Designing a nanobody against CheY

How can a nanobody grip a patch of helices and loops where oily side chains lie among charged ones? Burying nonpolar surface generally pays, but a charge that loses its water needs a new partner. The target here is the chemotaxis protein CheY from Azospirillaceae. All structures and outcomes below are computed predictions, and none is a laboratory measurement.

Target sequence: MPVAESVRVICVDDQESMLRLHRYAFAQLGIKMVTECTSAAAALEAVRSSDFHLMTLDWNMPGTDGLTLFKMLRGNPKTAKLPIVMVTGNAEEHSVKTAIAAGVRLFLKKPVAVKDLKIRVEAAIGKLT

Starting nanobody: QVQLQESGGGLVQAGGSLRLSCAASGSIKSGDLAGWYRQAPGKQRELVAAILDEENIIYANSVKGRFTISRDNAANTVYLQMNSLKPEDTAVYYCNVLRSNPSPEDNDYWGQGTQVTVSS

Predicted starting complex, target first:
């Protein structure tokens, strides 16, 4: 069972205001080691430079960058097992089908509530202590 | 073991274009992740573009619309077409190939880099 204060999370969202909300939500769970990336390119570099226990990934980044990043991470043996929670907005139905087909299993709907985040984090990495 | 060799760097005026090539000594397979990174003096290396295939490409925000990454697996070559170059694009550009099969080639391969200098 992971200790919340030892958990390292990476949050990927092109909107800095959303990253701040996610950091706040994680802090409510006791998770303070949060790396924020405003692009898929920054995220891909960050995961190659450091180890993380969990990624939250905004599906609605420009173009198909969310799906593409997911595919790149799953295709790399060193990151293939990184748990990823997809964060989605309002126009998600075809996006969810595409994400499920690509292998995404954990979803979180915007706006991110602390209770919902906890459920997804614990599904991804086990019960927090 | 794969060796990567970059070419096509040089000095160019702002607004100009360059095409970088990265030749691999071994096969670049469809599951391998290929990319271009750059490092300016005193800064951390940053991803410029990464490609799995023609439908799965990521660009840094600073180069979107100006740079195009492509790969030719038959030629074992990765390309970076750089248009509308700006002085802030000045850096050493490195080619990278990350193998998808970890068994014998669980390795991250890098070229030695090629200098790109964009004068104002």
């Amino acid at each position: 069972m992971p200790v919340a204060e030892s958990v390292r999370v990476i949050c990927v969202d092109d909107q800095e205001s959303m990253l701040r909300l996610h950091r706040y939500a994680f802090a409510q769970l006791g998770i303070k080691m949060v790396t924020e990336c405003t692009s898929a390119a920054a995220a891909l570099e960050a995961v190659r430079s450091s180890d993380f226990h969990l990624m939250t990934l905004d599906w609605n980044m420009p173009g198909t960058d969310g799906l593409t990043l997911f595919k790149m991470l799953r295709g790399n043996p060193k990151t293939a097992k990184l748990p990823i929670v997809m964060v989605t907005g309002n126009a998600e139905e075809h996006s969810v089908k595409t994400a499920i087909a690509a292998g995404v299993r954990l979803f979180l709907k915007k706006p991110v509530a602390v209770k919902d985040l906890k459920i997804r984090v614990e599904a991804a990495i086990g019960k927090l202590t | 073991q794969v060796q990567l060799q970059e070419s096509g760097g040089g000095l160019v005026q702002a607004g100009g274009s360059l095409r970088l090539s990265c030749a691999a000594s071994g096969s670049i397979k469809s599951g391998d992740l290929a990319g271009w990174y750059r490092q300016a003096p005193g800064k951390q290396r940053e991803l410029v573009a990464a490609i799995l295939d023609e439908e799965n490409i990521i660009y840094a925000n600073s180069v979107k619309g100006r740079f195009t990454i492509s790969r030719d697996n038959a030629a074992n070559t990765v390309y970076l077409q750089m248009n509308s170059l700006k002085p802030e694009d000045t850096a050493v550009y490195y080619c990278n190939v990350l193998r998808s099969n970890p068994s014998p080639e669980d390795n991250d391969y890098w070229g030695q880099g090629t200098q790109v200098t964009v004068s104002s």

Numbering is sequential along each chain, without an antibody numbering scheme. Every edit is in the binder, and each mutant is compared with the parent, the best design so far.

Mutant 1. With L98W, R99K and N107Y, is the binder predicted to become less sticky toward the target? Result: No, stickier, and this becomes the parent. All three edits lie in CDR3. L98 rests against target N76, while W98 also reaches target R48. Y107 meets target K78, where N107 has no steady partner, and position 99 stays at the fringe. Aromatic rings lie well against long, positively charged side chains, which may explain the gain, though no edit is tested alone.

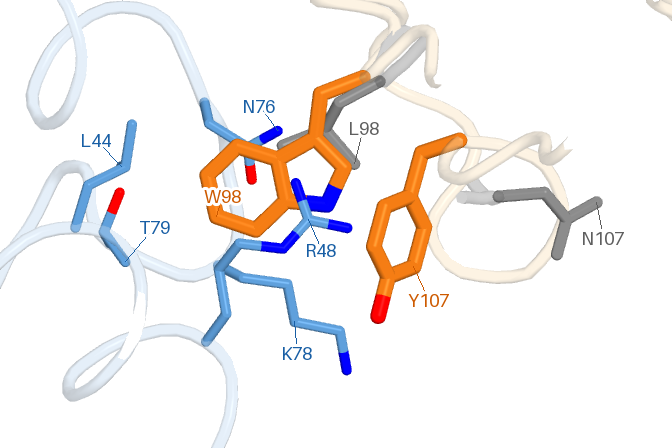
L98W and N107Y near target R48, N76 and K78, with old side chains gray, new ones orange and target residues blue. These views use one predicted model apiece and draw its polar contacts as dashes; a bond that most other predictions lack is treated as absent in the text.

Mutant 2. Is predicted binding stronger or weaker with N56S, W98L and Y107N? Result: Weaker, so the parent stays. L98 still touches target R48 and N76, but N107 lets go of target K78. In CDR2, position 56 moves its hydrogen bond from target T68 to K71. Removing both rings plausibly costs contact area, though the serine may contribute.

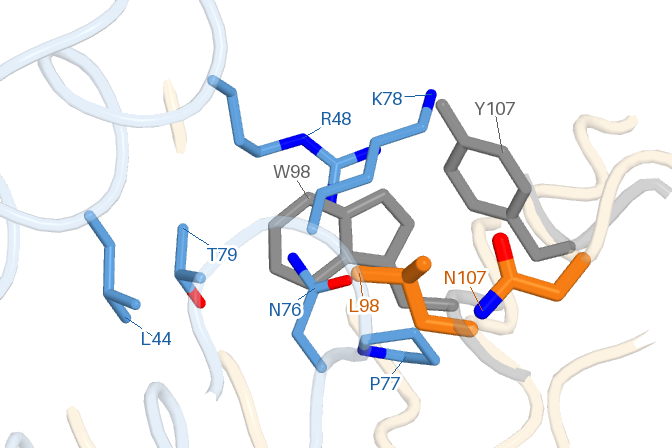
W98L and Y107N near target R48, N76 and K78.

Mutant 3. L33T, N56S and N101D: keep or toss, going by predicted binding? Result: Keep; it improves, giving a new parent. In CDR1, T33 retains leucine's contact with target M72 but gives up target L44, which binder W98 now reaches. S56 rests on target T68 instead of hydrogen-bonding to it, and D101 only grazes target P77. The smaller threonine may make room for the tryptophan. N56S has now accompanied both a loss and a gain, so its own effect is unclear.

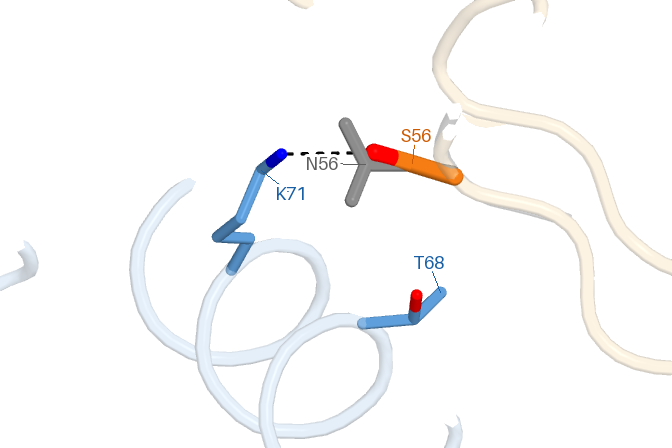
N56S beside target T68 and K71.

Mutant 4. Do S56Q, I58A and P104Y make the modelled binder less sticky? Result: Yes, far less, and the parent stays. No reliable bound arrangement emerges. In the parent, I58 of CDR2 nestles among target A40, A41, T68, L69 and M72, a space alanine would largely leave empty. Glutamine could also crowd target T68, while P104 has no steady contact to lose.

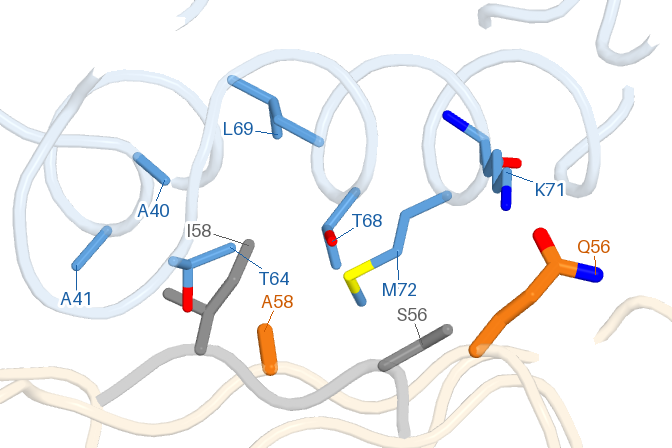
I58A and S56Q near target A40, A41, T68 and M72.

Mutant 5. With A34M, I57A and S103D, should we expect stronger or weaker binding? Result: Stronger, and this becomes the parent. Positions 34 and 103 make no lasting target contact before or after, and 57 only brushes target D65 and T68. Neighbouring I58 trades target A41 and L69 for L44. The edits may act indirectly on loop shape, but the contacts do not explain the gain.

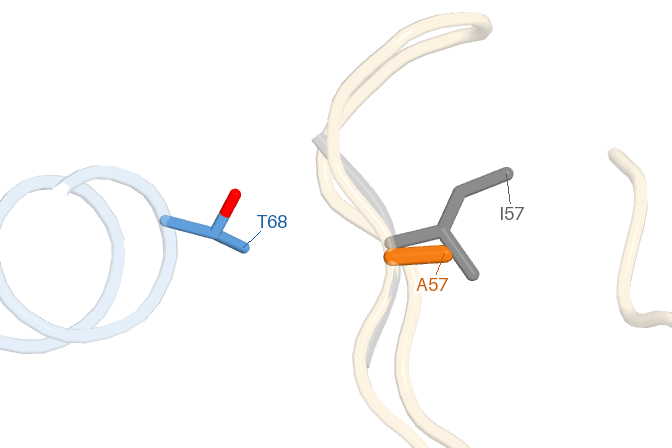
I57A near target T68.

Mutant 6. Does the prediction say to keep or toss T33G, S56Q and S100G? Result: Toss; modelled binding is far worse, with no dependable placement. Glycine removes the side chain that meets target M72, and Q56 lengthens the one against target T68. S100 only skims target G75 and P77, but two new glycines could loosen the loops. Evidently a design can fail with I58 intact.

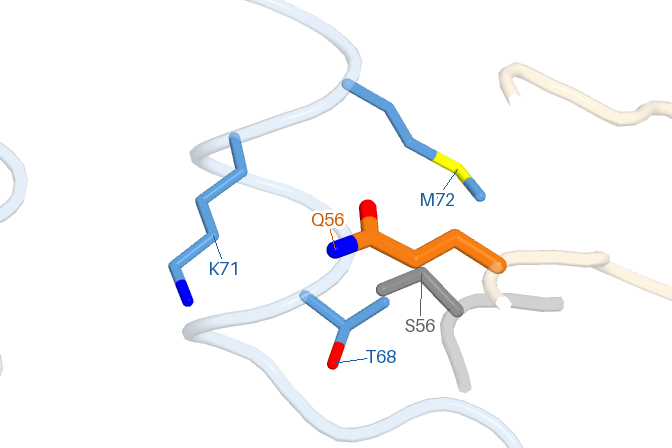
S56Q near target T68, K71 and M72.

Mutant 7. Is the binder expected to be less sticky with D53S, E54S and E55G? Result: No, about equally sticky, so the parent stays. In CDR2, positions 53 and 54 stay clear of the target, and G55 loses a glancing touch on target T64. Three negative charges vanish with little effect, suggesting that they mostly face water.

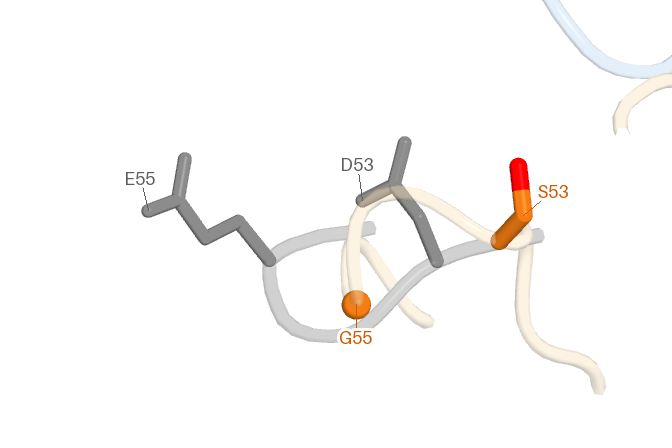
E55G and D53S, with no target residue close enough to draw.

Mutant 8. For K29S, E54S and P104A, which word fits the computed binding, stronger or weaker? Result: Neither; it is about equal, and the parent stays. These positions, one in each CDR, have no steady target partner in either form. Binder L52 slips off target M72 without an evident net cost.

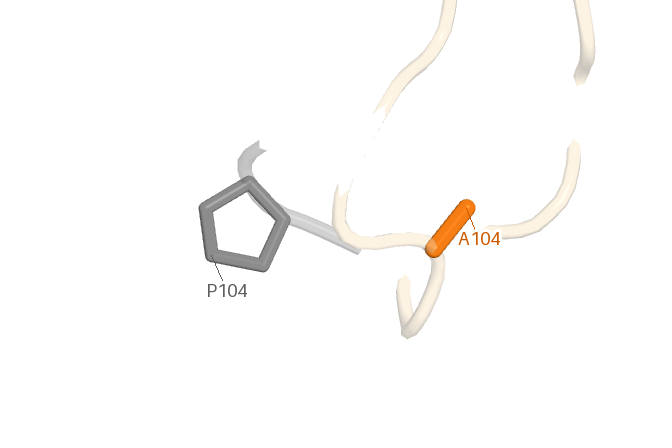
P104A, with the old binder laid onto the new pose and no target residue close enough to draw.

Mutant 9. S56I, I58A and Y107W: keep or toss, on expected binding? Result: Toss; it worsens sharply, and no convincing complex forms. Alanine cannot span I58's contacts, now target A40, L44, D65, T68 and M72. Its recurrence makes it a suspect, but a branched residue beside target T68 and a larger ring beside target K78 could also interfere.

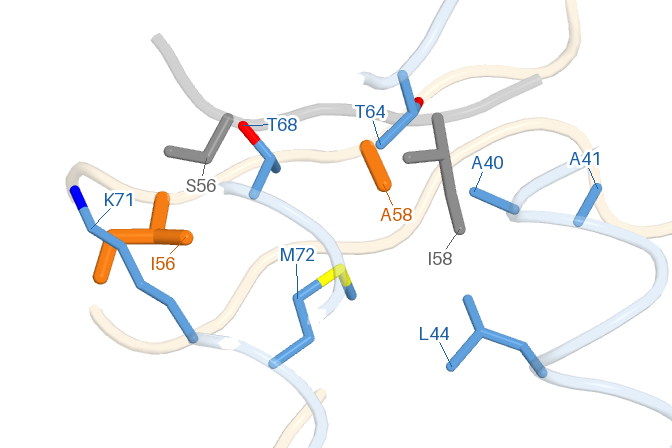
I58A and S56I near target A40, L44, T68 and M72.

Mutant 10. With T33V, S56Y and P102A, does predicted stickiness drop? Result: Yes, and the parent stays. V33 still meets target M72, A102 grazes target P77 as proline does, and Y56 adds target K71 to its contact with T68. Extra contact thus guarantees nothing. The loss of threonine's hydroxyl, tyrosine's bulk or a looser CDR3 might be responsible; the contacts do not say.

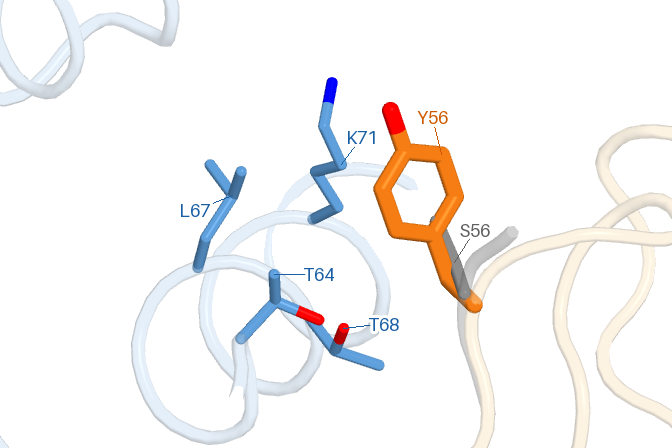
S56Y near target T68 and K71.

Mutant 11. Is modelled binding stronger or weaker with N96S, Y107L and D108P? Result: Much weaker, so the parent stays. Target R48 loses its hydrogen bond from N96 and its salt bridge from D108; proline touches it but cannot balance its charge. L107 leaves target K78. Binder D106 takes up that lysine, and binder Y37 replaces L47 in hydrogen-bonding to target E45, but this apparently cannot make up for the arginine's lost partners.

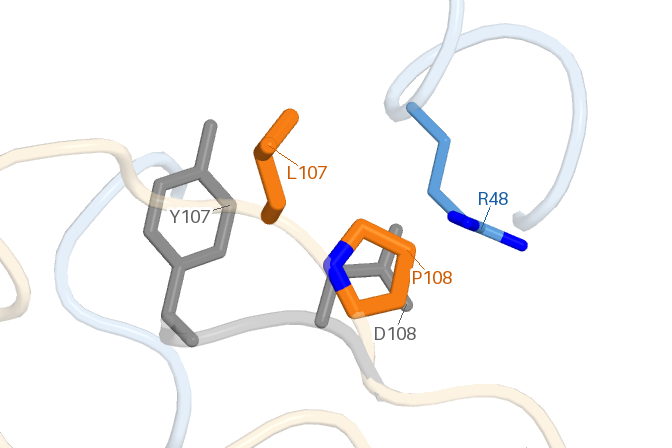
Y107L and D108P with target R48, the old binder laid onto the new pose.

Mutant 12. Judged by predicted binding, are L52Y, I58V and Y107W worth keeping? Result: No; binding worsens. Y52 still lies on target K71 and M72, and W107 on target K78, so the larger side chains find no new partners. V58 holds target A40, T68 and M72 and picks up A41, but loses L44 and D65. Valine, one carbon shorter, may fill this space less well.

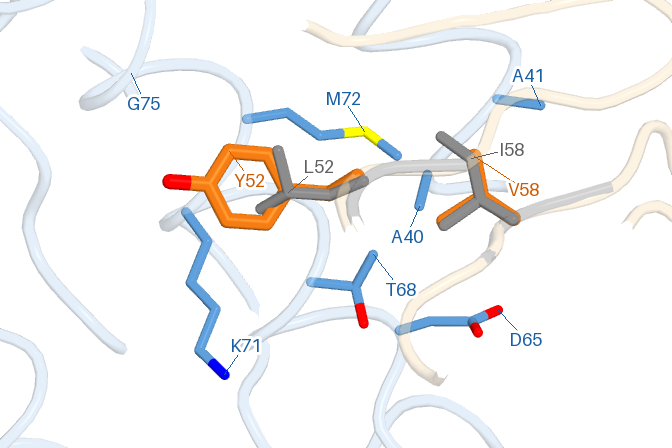
I58V and L52Y near target A40, T68, K71 and M72.

Mutant 13. Do I58A, S100R and Y107R leave the binder less sticky in the prediction? Result: Yes, far less, and the parent stays. Again no trustworthy arrangement appears. Besides shrinking the side chain between the target's helices, the edits put arginines at the fringe near target P77 and beside target K78, where like charges could repel.

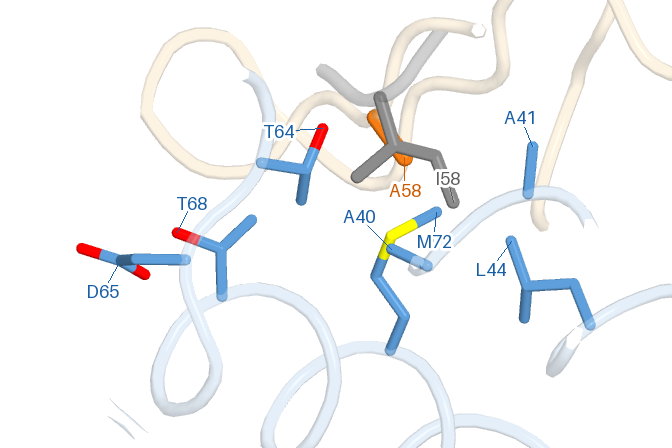
I58A near target A40, L44, T68 and M72.

Mutant 14. With T33L, A57I and W98L, is the expected binding stronger or weaker? Result: Much weaker, so the parent stays. L33 and I57 keep their predecessors' contacts. W98 spans target L44, R48, N76 and T79, whereas L98 only skims R48 and N76. Binder Y37 and N96 also lose their hydrogen bonds to target R48, and S56 leaves target T68. The tryptophan may help position the arginine for its polar partners, though all three reversions could matter.

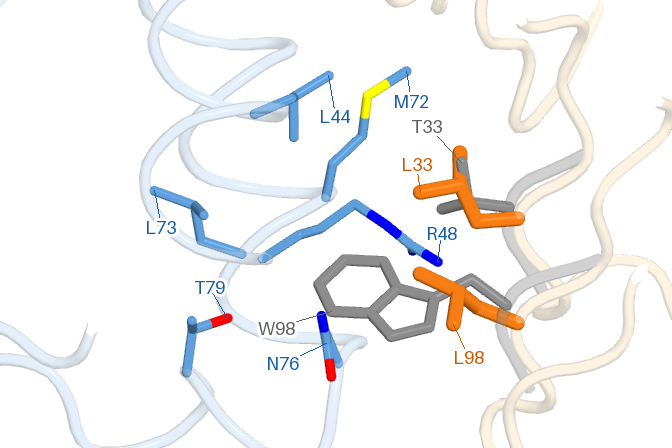
W98L and T33L near target L44, R48, M72 and N76.

Mutant 15. A50T, L52D and Y59I: keep or toss, as modelled? Result: Toss; predicted binding falls steeply, with no credible docking. In the parent, CDR2's A50 and L52 both cover target M72, L52 also meets target K71, and Y59 brushes target A41. Aspartate might pair with the lysine, but placing a charge against methionine is probably costly, and threonine may crowd it.

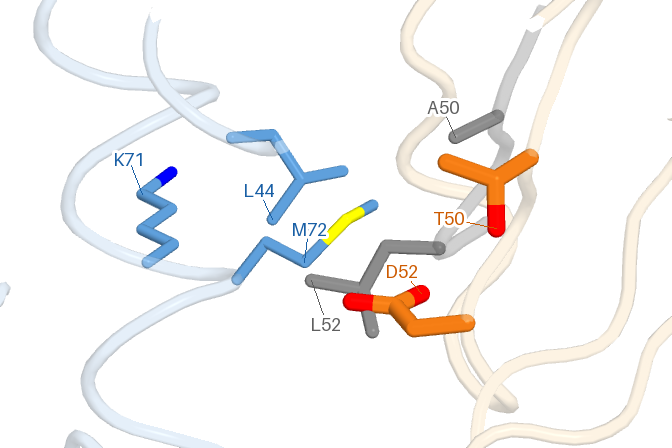
A50T and L52D near target L44, K71 and M72.

Mutant 16. Is the binder predicted to lose stickiness with G31F, T33A and N96T? Result: Yes, a great deal, and the parent stays. In CDR1, F31 loses glycine's faint touch on target G75, and A33 no longer reaches target M72. T96, like serine earlier, misses target R48, perhaps because a short hydroxyl side chain cannot stand in for the amide. Binder W98 also leaves target T79, and binder K99 loses its backbone hydrogen bond to target N76.

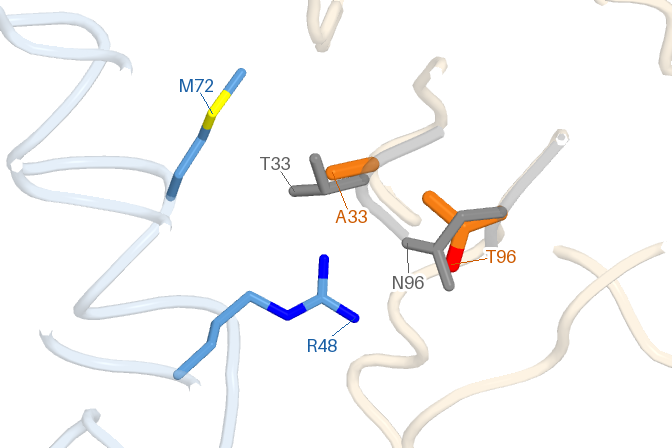
T33A and N96T near target R48 and M72.

Mutant 17. Is computed binding stronger or weaker with T33N, L52F and P102F? Result: Much weaker, with no well-defined complex, so the parent stays. T33 and L52 both meet target M72, and a polar amide or rigid ring may fit that surface poorly. F102 adds bulk where proline only grazes target P77. The blame cannot be divided.

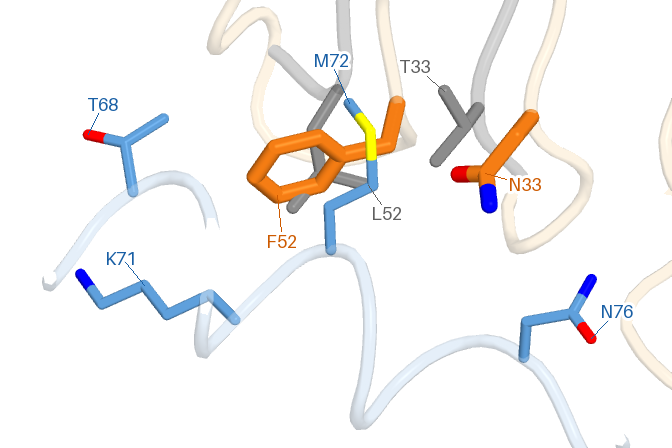
L52F and T33N near target K71, M72 and N76.

The best design is mutant 5, carrying L33T, A34M, N56S, I57A, L98W, R99K, N101D, S103D and N107Y. Its predicted binding is far better than the start's, with moderate confidence in the modelled interface.

Final sequence: QVQLQESGGGLVQAGGSLRLSCAASGSIKSGDTMGWYRQAPGKQRELVAAILDEESAIYANSVKGRFTISRDNAANTVYLQMNSLKPEDTAVYYCNVWKSDPDPEDYDYWGQGTQVTVSS

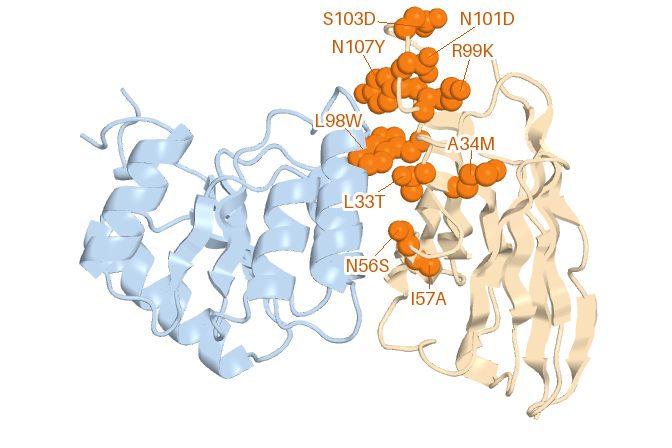
The whole final complex, target pale blue and binder pale orange, with side chains that differ from the start as orange spheres.

What does this target want? Since edits come in groups, each preference is an inference. The predictions favor a close, largely nonpolar fit around target L44, T68 and M72, made by binder I58, L52, A50, a compact T33 and framework L47, with a small S56 at the edge. They favor polar partners for target R48, namely binder Y37, N96 and D108, with the broad ring of W98 alongside. Binder Y107 against target K78, the K99 backbone bond to target N76 and the K64 salt bridge to target D65 complete the modelled interface.

The predictions argue against shrinking binder positions 58 or 98, enlarging 56, placing a ring or charge at 52, replacing T33, or stripping target R48 of its partners. They leave the most freedom at binder positions 29, 53 to 55 and 104, which have little or no contact with the target.